A binder for this site on a bacterial phosphoserine phosphatase faces a mixed surface, where oily leucine, methionine and phenylalanine side chains lie among charged lysines and aspartates. The chemical problem is to cover the oily parts without leaving charges cut off from both water and a partner.

Target sequence: MTIKVAFFDCDGTLTKARNSWEYLHRKLNIWDKQAERYQTLFREGKISYYEFCKNDALLWKGLPVSSVASLLKGITYHSGAYEVVKALKKRGILTVILSTGLSLLVERVREDLGIDMSFSNELLSESGHLTGEIKINVGFNKKGYLVKKILGDIGVSRKEACAVGDGDGDTSMFEEVVLAIGFHPQDHVSSVIHRAICGRSLLEMVEIIDEYERHTSSVV

Starting minibinder, 85 residues: MSEEEKKEEARKLLAALVMGIFRINMQIFRDNEGEFDYSLLSKDTQKALSVIKSYVAGKMSAEEFLEKMREILKKDEELEEEAKK

Here is the predicted structure of the unmutated complex.
């Protein structure tokens, strides 16, 4: 079996910011007890993911889109991010970002790294200013739906798919691929990943894929 | 156009189509959470996905993929123009 598609988490995996929503709050100097309260309510199951995200977006209502995009430019990429995408492209592997992060960041990451597809969450705007409205394309721990959709669209088996992520919100994505790879993974996903990258570089993903392909080939 | 340029163009078109199909058909996706009923898509969308699957399976060259997609998009465009009249 060969890998034909690789799914990437963005925040904390391709980029060094583990949460681009939180990063934006901190850069705007508005991270406060209200933001912490909504995060706690979400973790306790008392509000939906949409309500959690909507609360953040409402605090940003009226900001120029260009100002938000400029602040997000401060987010840098993990070592090996460019190299791994280039290596996967040479292998004919399609690359996909699945992210709960902000589309203003994720679209730039896709373009910069040469990733084929991205799906992320949107802050809506009108006349260049944020409206406070949102569009949630990627639900928390709901990435598995998109994995199944994309694989179905392109006729690829889950046995020909891999995914890499740091773990937060990635469990359903990991469960839908044959080769789930943790990038400096959080403890709670250790039971659902098949390999981990604990070194410095995302490029280690290529060695993991090569090992998998050698192991599953009846003709080596 | 070189074979490498055709492969890159095919890759970009495939990616754009998959993303666009998701965007256009979000209602179908949302209504069938976890399950996808491809029969609800337009016939041209289903045909495009069939061509994508054949290309990804290695049953079609990049040149063939691009040619078939141009045919699907041209036919759809022509039908839209006639419907406006």
């Amino acid at each position: 079996m060969t890998i034909k598609v690789a799914f990437f988490d963005c925040d904390g995996t391709l980029t060094k910011a583990r949460n681009s929503w939180e990063y934006l709050h901190r850069k705007l100097n508005i991270w406060d007890k209200q933001a912490e309260r909504y995060q706690t309510l979400f973790r306790e199951g008392k509000i939906s993911y949409y309500e959690f995200c909507k609360n953040d977006a409402l605090l940003w209502k009226g900001l120029p889109v260009s100002s938000v995009a400029s602040l997000l430019k401060g987010i840098t990429y993990h070592s090996g991010a460019y190299e791994v995408v280039k290596a996967l492209k040479k292998r004919g592997i399609l690359t996909v970002i699945l992210s709960t992060g902000l589309s203003l960041l994720v679209e730039r990451v896709r373009e910069d790294l040469g990733i084929d597809m991205s799906f992320s969450n949107e802050l809506l705007s009108e006349s260049g200013h944020l409206t406070g409205e949102i569009k949630i394309n990627v639900g928390f721990n709901k990435k598995g739906y998109l994995v199944k959709k994309i694989l179905g669209d392109i006729g690829v088996s889950r046995k020909e798919a891999c995914a890499v992520g740091d773990g937060d919100g990635d469990t359903s994505m990991f469960e839908e691929v044959v080769l789930a790879i943790g990038f400096h993974p959080q403890d709670h996903v250790s039971s659902v990943i098949h390999r981990a990258i604990c070194g410095r570089s995302l490029l280690e993903m290529v060695e993991i894929i090569d090992e998998y392909e050698r192991h599953t080939s009846s003709v080596v | 156009m070189s074979e490498e340029e055709k492969k890159e163009e095919a890759r970009k078109l495939l990616a754009a189509l998959v993303m666009g199909i998701f965007r256009i058909n979000m209602q179908i996706f949302r209504d069938n959470e976890g399950e996808f009923d491809y029969s609800l898509l337009s016939k041209d969308t289903q045909k495009a996905l069939s061509v994508i699957k054949s290309y990804v399976a290695g049953k079609m060259s990049a040149e063939e993929f691009l040619e078939k997609m141009r045919e699907i998009l041209k036919k759809d465009e022509e039908l839209e123009e006639e419907a406006k009249k």

All structures and outcomes here are model predictions, not experimental results. Each candidate carries mutations in the binder and is compared with the template, the best design so far.

## Candidate 1: positions 11, 22 and 53

Problem: If Arg11Gly, Phe22Pro and Lys53His were made, would binding suffer?

Solution: Yes, predicted binding suffers badly, and no reliable pose emerges. In the template's first helix, Arg11 forms a salt bridge with target Asp116, and Phe22 rests on target Phe119, Asn137 and Leu146. Lys53, in helix 2, lies against target residues 153 to 155. Glycine and proline probably both strip away contacts and destabilize the first helix.

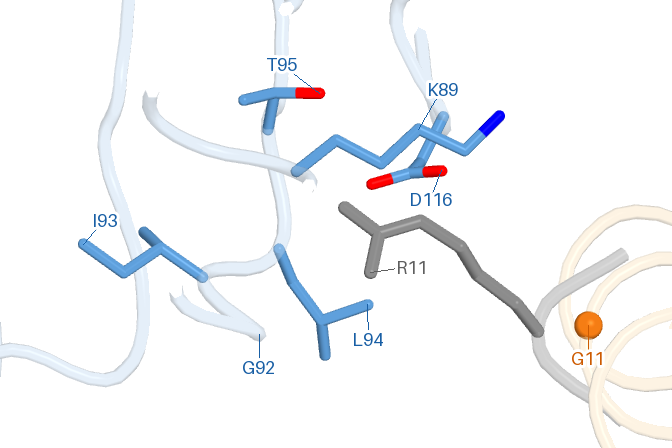
Arg11Gly laid onto the template's pose near target Lys89, Leu94 and Asp116, with the old side chain gray, the new one orange and target residues blue. Only one of the repeated predictions is pictured each time, with dashes for its possible hydrogen bonds; some don't hold up in repeat predictions, and the text doesn't count them.

## Candidate 2: positions 29, 36 and 53

Problem: Would a variant with Phe29Glu, Phe36Thr and Lys53Phe beat the template?

Solution: Probably not; it is predicted to fall far short, with no dependable placement on the target. Both of the template's phenylalanines lean on target Lys149, and Phe29 also covers target Tyr145 and Leu146. Losing that nonpolar cover may matter, though Lys53Phe could share the blame.

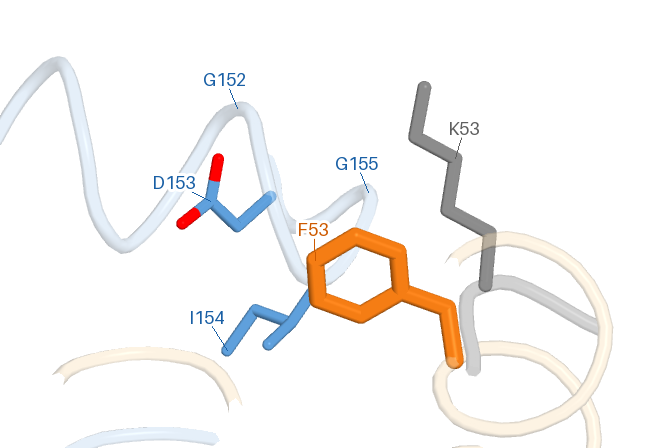
Lys53Phe overlaid on the template's pose beside target Asp153, Ile154 and Gly155.

## Candidate 3: position 27

Problem: Is the Gln27Glu variant predicted to be the better binder?

Solution: No, it is predicted to be worse. Gln27, in helix 1, has no lasting target contact, and glutamate gains a salt bridge to target Lys135. However, binder Phe29 leaves target Tyr145, and binder Tyr38 loses part of its hold on target Asp153. The new ion pair apparently fails to compensate.

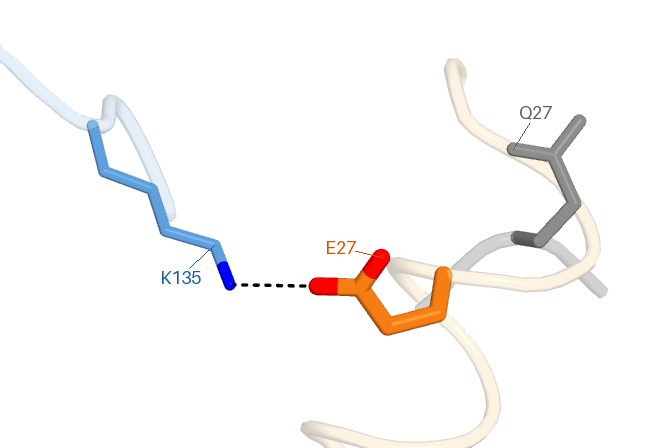
Gln27Glu with target Lys135.

## Candidate 4: position 31

Problem: Does Asp31Asn favour or disfavour complex formation?

Solution: It disfavours it, the model predicts. Neither side chain at this helix 1 position keeps contact with the target. Binder Phe29 again leaves target Tyr145, and binder Tyr38 loses a hydrogen bond to the backbone of target Asp153, but the contacts do not show why.

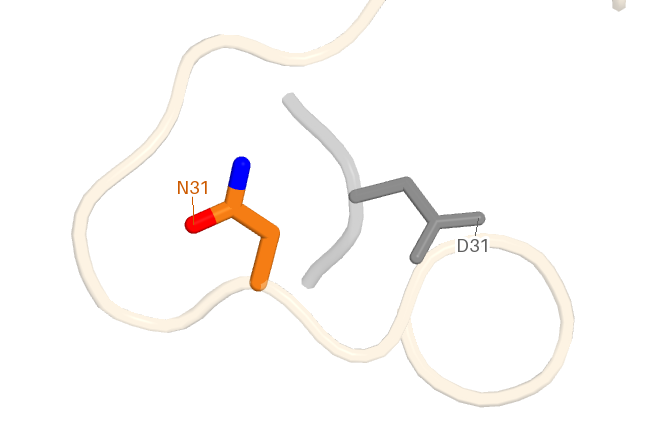
Asp31Asn, with the old binder laid onto the new pose and no target residue near enough to draw.

## Candidate 5: positions 8, 26 and 56

Problem: What do Glu8Asn, Met26Val and Val56Asn do to the strength of the complex?

Solution: They are predicted to weaken it greatly. Asn8 loses the salt bridge to target Lys89, and the shorter Val26 only grazes target Lys135, which methionine rested on. In helix 2, Asn56 gains hydrogen bonds to target Lys4 and the Ile154 backbone, while binder Arg11 and Tyr38 lose theirs to the target backbone. The losses seem to outweigh the gains.

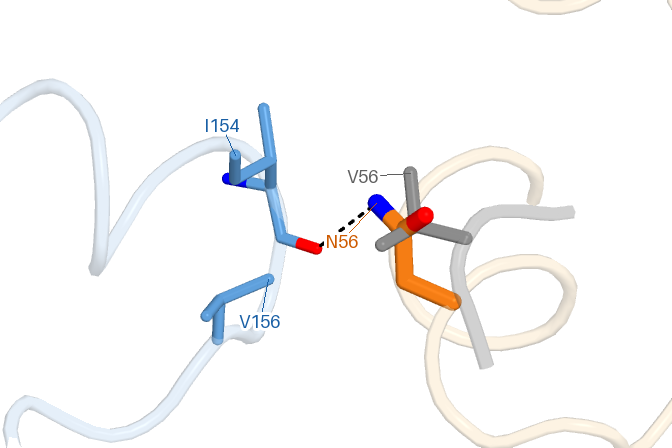
Val56Asn beside target Ile154 and Val156.

## Candidate 6: positions 8, 29 and 36

Problem: How would Glu8Lys, Phe29Asp and Phe36Glu affect target engagement?

Solution: Weaker engagement is expected. Asp29 and Glu36 both form salt bridges with target Lys149, and Asp29 hydrogen-bonds to target Tyr145. But the aromatic packing is gone, and Lys8 cannot pair with target Lys89. Exposed ion pairs compete with water, so they may be poor replacements for the rings.

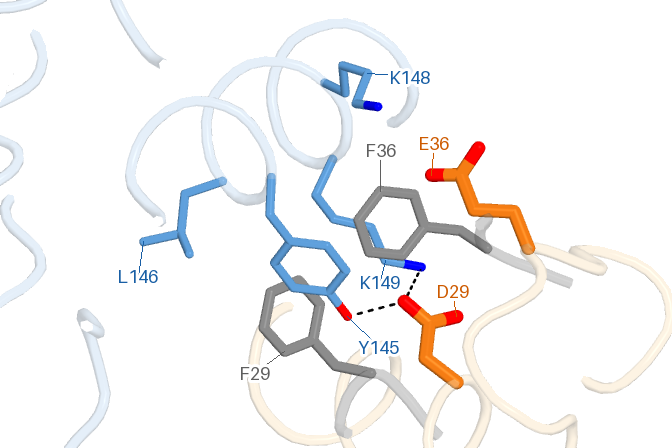
Phe29Asp and Phe36Glu near target Tyr145, Leu146 and Lys149.

## Candidate 7: positions 22, 33 and 36

Problem: Would binding suffer with Phe22Glu, Glu33Tyr and Phe36Ile?

Solution: Yes, severely in the prediction, which finds no trustworthy pose. Glutamate would put a charge where Phe22 covers target Phe119 and Leu146, a likely penalty. The loop mutations replace Glu33, which skims target Tyr145, and Phe36, which leans on target Lys149; their share is unknown.

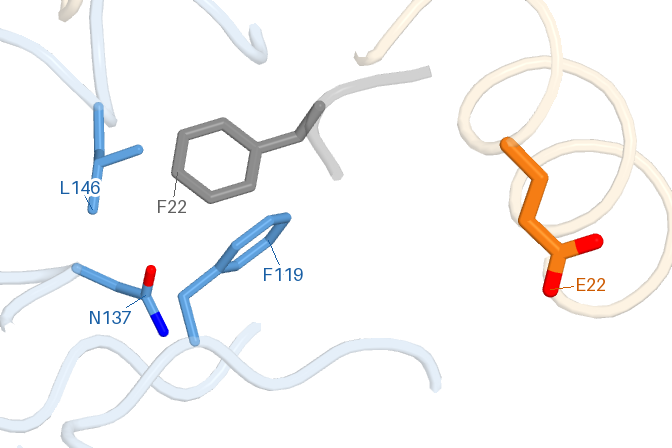
Phe22Glu placed on the template's pose among target Phe119, Asn137 and Leu146.

## Candidate 8: positions 29, 33 and 49

Problem: Assuming a variant with Phe29Leu, Glu33Arg and Leu49Tyr were built, would it beat the template?

Solution: Probably not; its predicted binding is far poorer. In helix 2, Tyr49 keeps leucine's contact with target Asp153 and adds hydrogen bonds to it and to Lys149. Yet Leu29 merely brushes that lysine, losing target Tyr145 and Leu146, and Arg33 finds no partner. Being hydrophobic may not be enough at position 29.

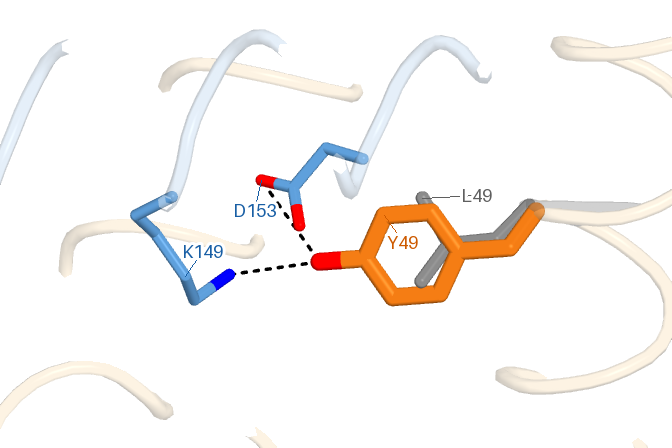
Leu49Tyr with target Lys149 and Asp153.

## Candidate 9: positions 15, 31 and 38

Problem: Do Ala15Ser, Asp31Asn and Tyr38Glu give a better predicted binder?

Solution: No, a much worse one, with no convincing pose. In the template, Ala15 in helix 1 sits against target Asp116 and Met117, while the loop residue Tyr38 hydrogen-bonds to target Asp153 and the Lys149 backbone. Asp31Asn is unfavourable alone, but the mutations' shares cannot be separated here.

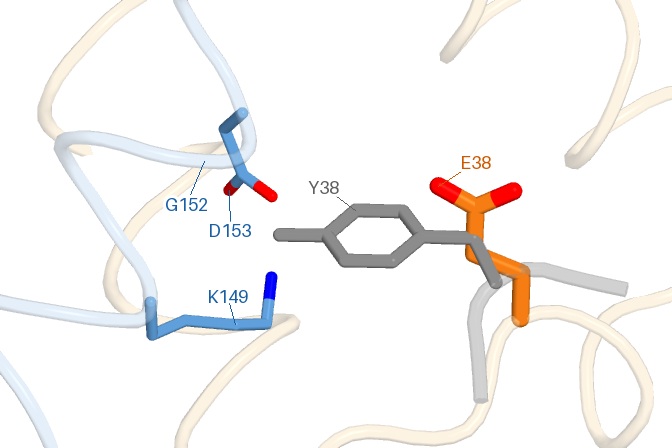
Tyr38Glu superimposed on the template's pose near target Lys149, Gly152 and Asp153.

## Candidate 10: positions 15, 77 and 85

Problem: Is complex formation favoured or disfavoured by Ala15Ser, Glu77Pro and Lys85Arg?

Solution: Favoured, according to the prediction, so this candidate becomes the template. Ser15 touches target Asp116 and Met117 just as alanine did. Position 77, in helix 4, and position 85, at the chain's end, have no steady target contact before or after. The contacts do not explain the gain. Indeed, those lost in candidate 4 are lost here too, so they are a poor guide to outcome.

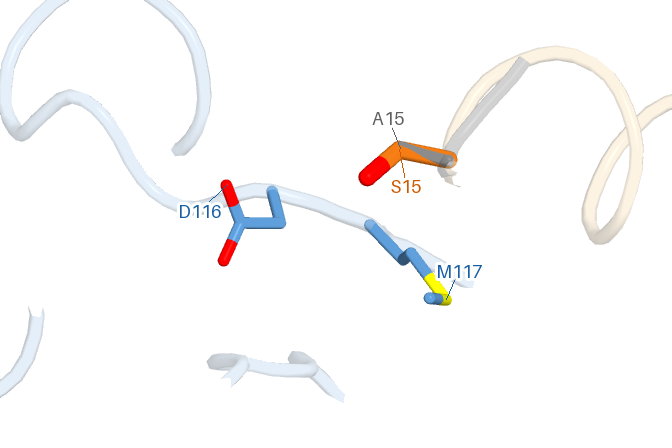
Ala15Ser against target Asp116 and Met117.

## Candidate 11: position 15

Problem: What does the reversal Ser15Ala do to the strength of the complex?

Solution: Nothing notable is predicted, and the template keeps Ser15. Either small side chain fits against target Asp116 and Met117. The previous gain therefore probably comes from Glu77Pro, Lys85Arg or both.

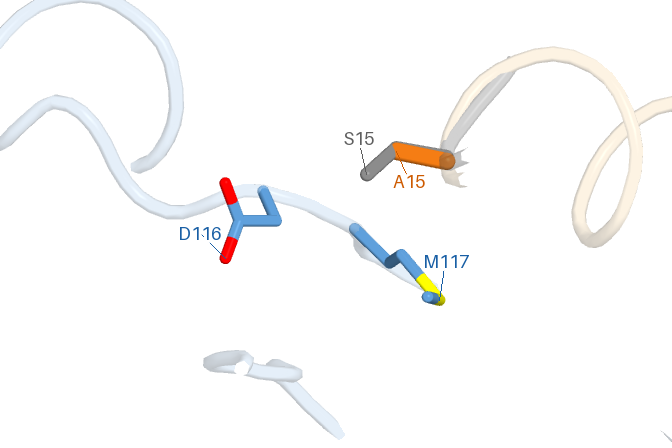
Ser15Ala against target Asp116 and Met117.

## Candidate 12: position 38

Problem: What is the consequence of Tyr38Asp for target engagement?

Solution: Stronger engagement is predicted, and Asp38 joins the template. It trades tyrosine's hydrogen bonds and packing for a salt bridge with target Lys149, despite sitting near the like charge of target Asp153. Binder Val18, Met19 and Met26 also gain packing on target Ile154, Arg110 and Asn137, respectively, so helix 1 may settle more snugly. Glutamate here was part of the much poorer candidate 9, so charge alone is no guarantee.

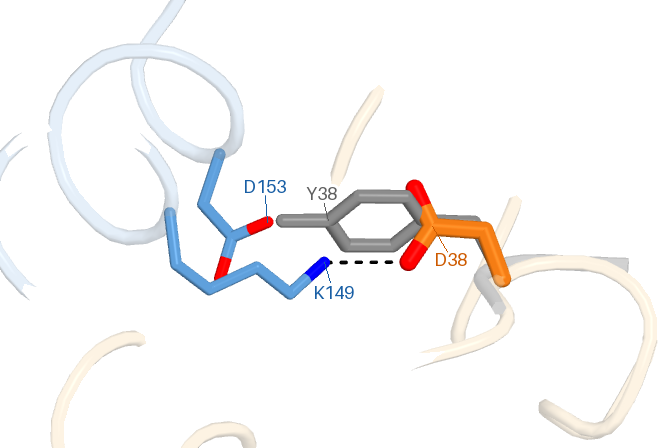
Tyr38Asp near target Lys149 and Asp153.

## Candidate 13: positions 11, 15 and 53

Problem: If Arg11Tyr, Ser15Thr and Lys53Glu were made, would binding suffer?

Solution: Yes, predicted binding suffers. Tyr11 hydrogen-bonds to target Asp116 but loses arginine's salt bridge there and its contacts with target Lys89 and Ile93. Thr15 keeps only target Met117, and Glu53 only target Gly155, possibly repelled by Asp153. Binder Glu8 also loses its salt bridge, so the interface thins in several places.

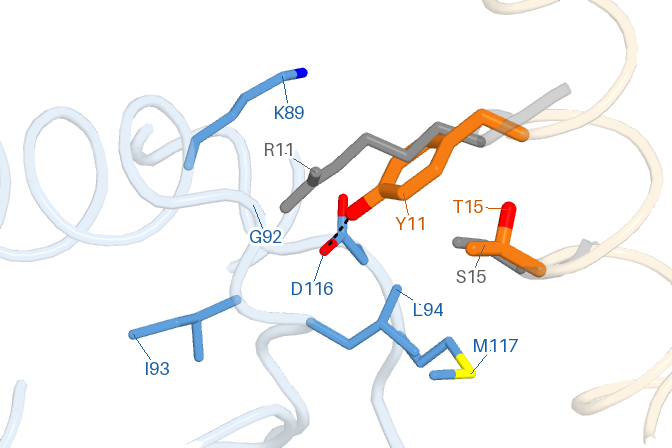
Arg11Tyr and Ser15Thr near target Lys89, Leu94, Asp116 and Met117.

## Candidate 14: positions 8, 25 and 35

Problem: Would a variant with Glu8Asp, Asn25Arg and Glu35Lys outdo the template?

Solution: Probably not; they are predicted to be about even, and the template stays. Asp8 preserves the salt bridge to target Lys89. Arg25, in helix 1, still lies against target Lys149, now as a like charge, and gains a salt bridge to target Asp153. Lys35 drops the loop's hydrogen bond to target Tyr145. Gains and losses may cancel.

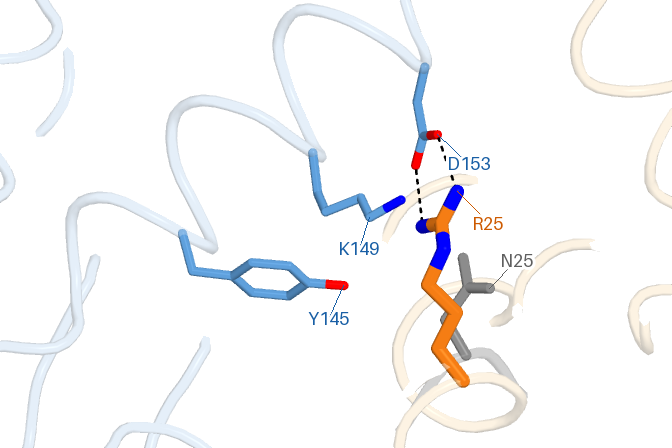
Asn25Arg near target Tyr145, Lys149 and Asp153.

## Candidate 15: position 30

Problem: Is the Arg30Ile variant predicted to bind better?

Solution: No, it is predicted to be comparable and is not kept. Isoleucine gives up this helix 1 position's hydrogen bond to target Asn137, and binder Met26 loses its packing there. Both contacts appear dispensable.

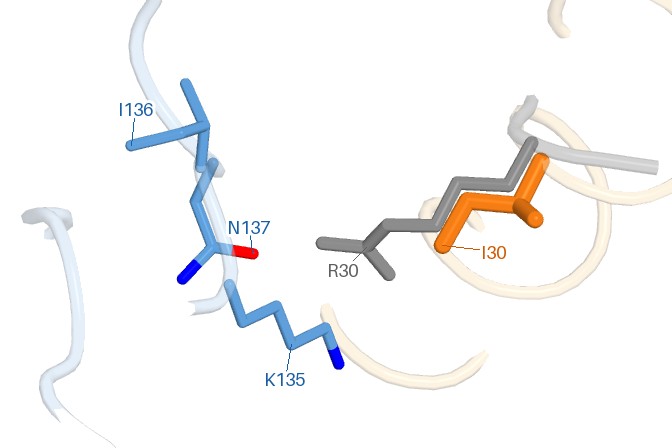
Arg30Ile near target Lys135, Ile136 and Asn137.

## What this target wants

The best design is candidate 12, which carries Ala15Ser, Tyr38Asp, Glu77Pro and Lys85Arg. It has a confidently modelled interface and is predicted to bind better than the start.

Final sequence: MSEEEKKEEARKLLSALVMGIFRINMQIFRDNEGEFDDSLLSKDTQKALSVIKSYVAGKMSAEEFLEKMREILKKDPELEEEAKR

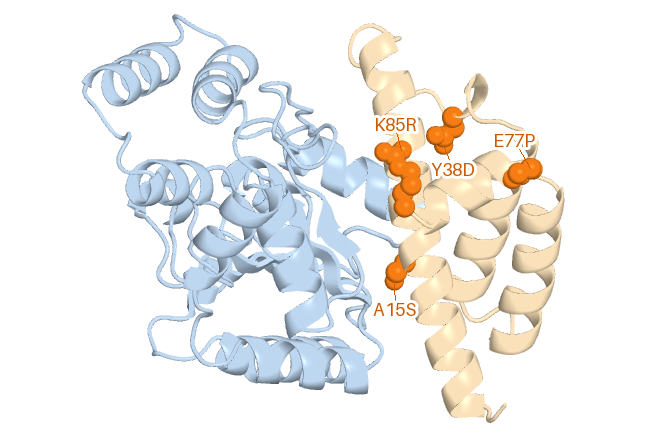
The final complex, with the target pale blue, the binder pale orange and side chains that differ from the start as orange spheres.

The predictions favour a nonpolar face on the binder's first helix, with Leu14, Val18, Met19 and Phe22 covering target Leu94, Met117, Phe119 and Leu146. Phe29 and Phe36 extend that cover over target Tyr145 and Lys149. Every candidate that replaces one of these phenylalanines does worse, though always alongside other mutations. In helix 2, binder Leu49, Ile52 and Lys53 rest against target Asp153 and Ile154.

Around this core, the predictions favour an acid at binder position 8 for target Lys89, arginine at 11 for target Asp116, and a small residue at 15. Aspartate at 38, paired with target Lys149, is the only mutation that helps when tested alone. They argue against glycine or proline on the binding face of helix 1, against trading aromatic rings for charges, and against Gln27Glu and Asp31Asn. A new salt bridge or hydrogen bond seems worthwhile only when the interface as a whole stays well packed.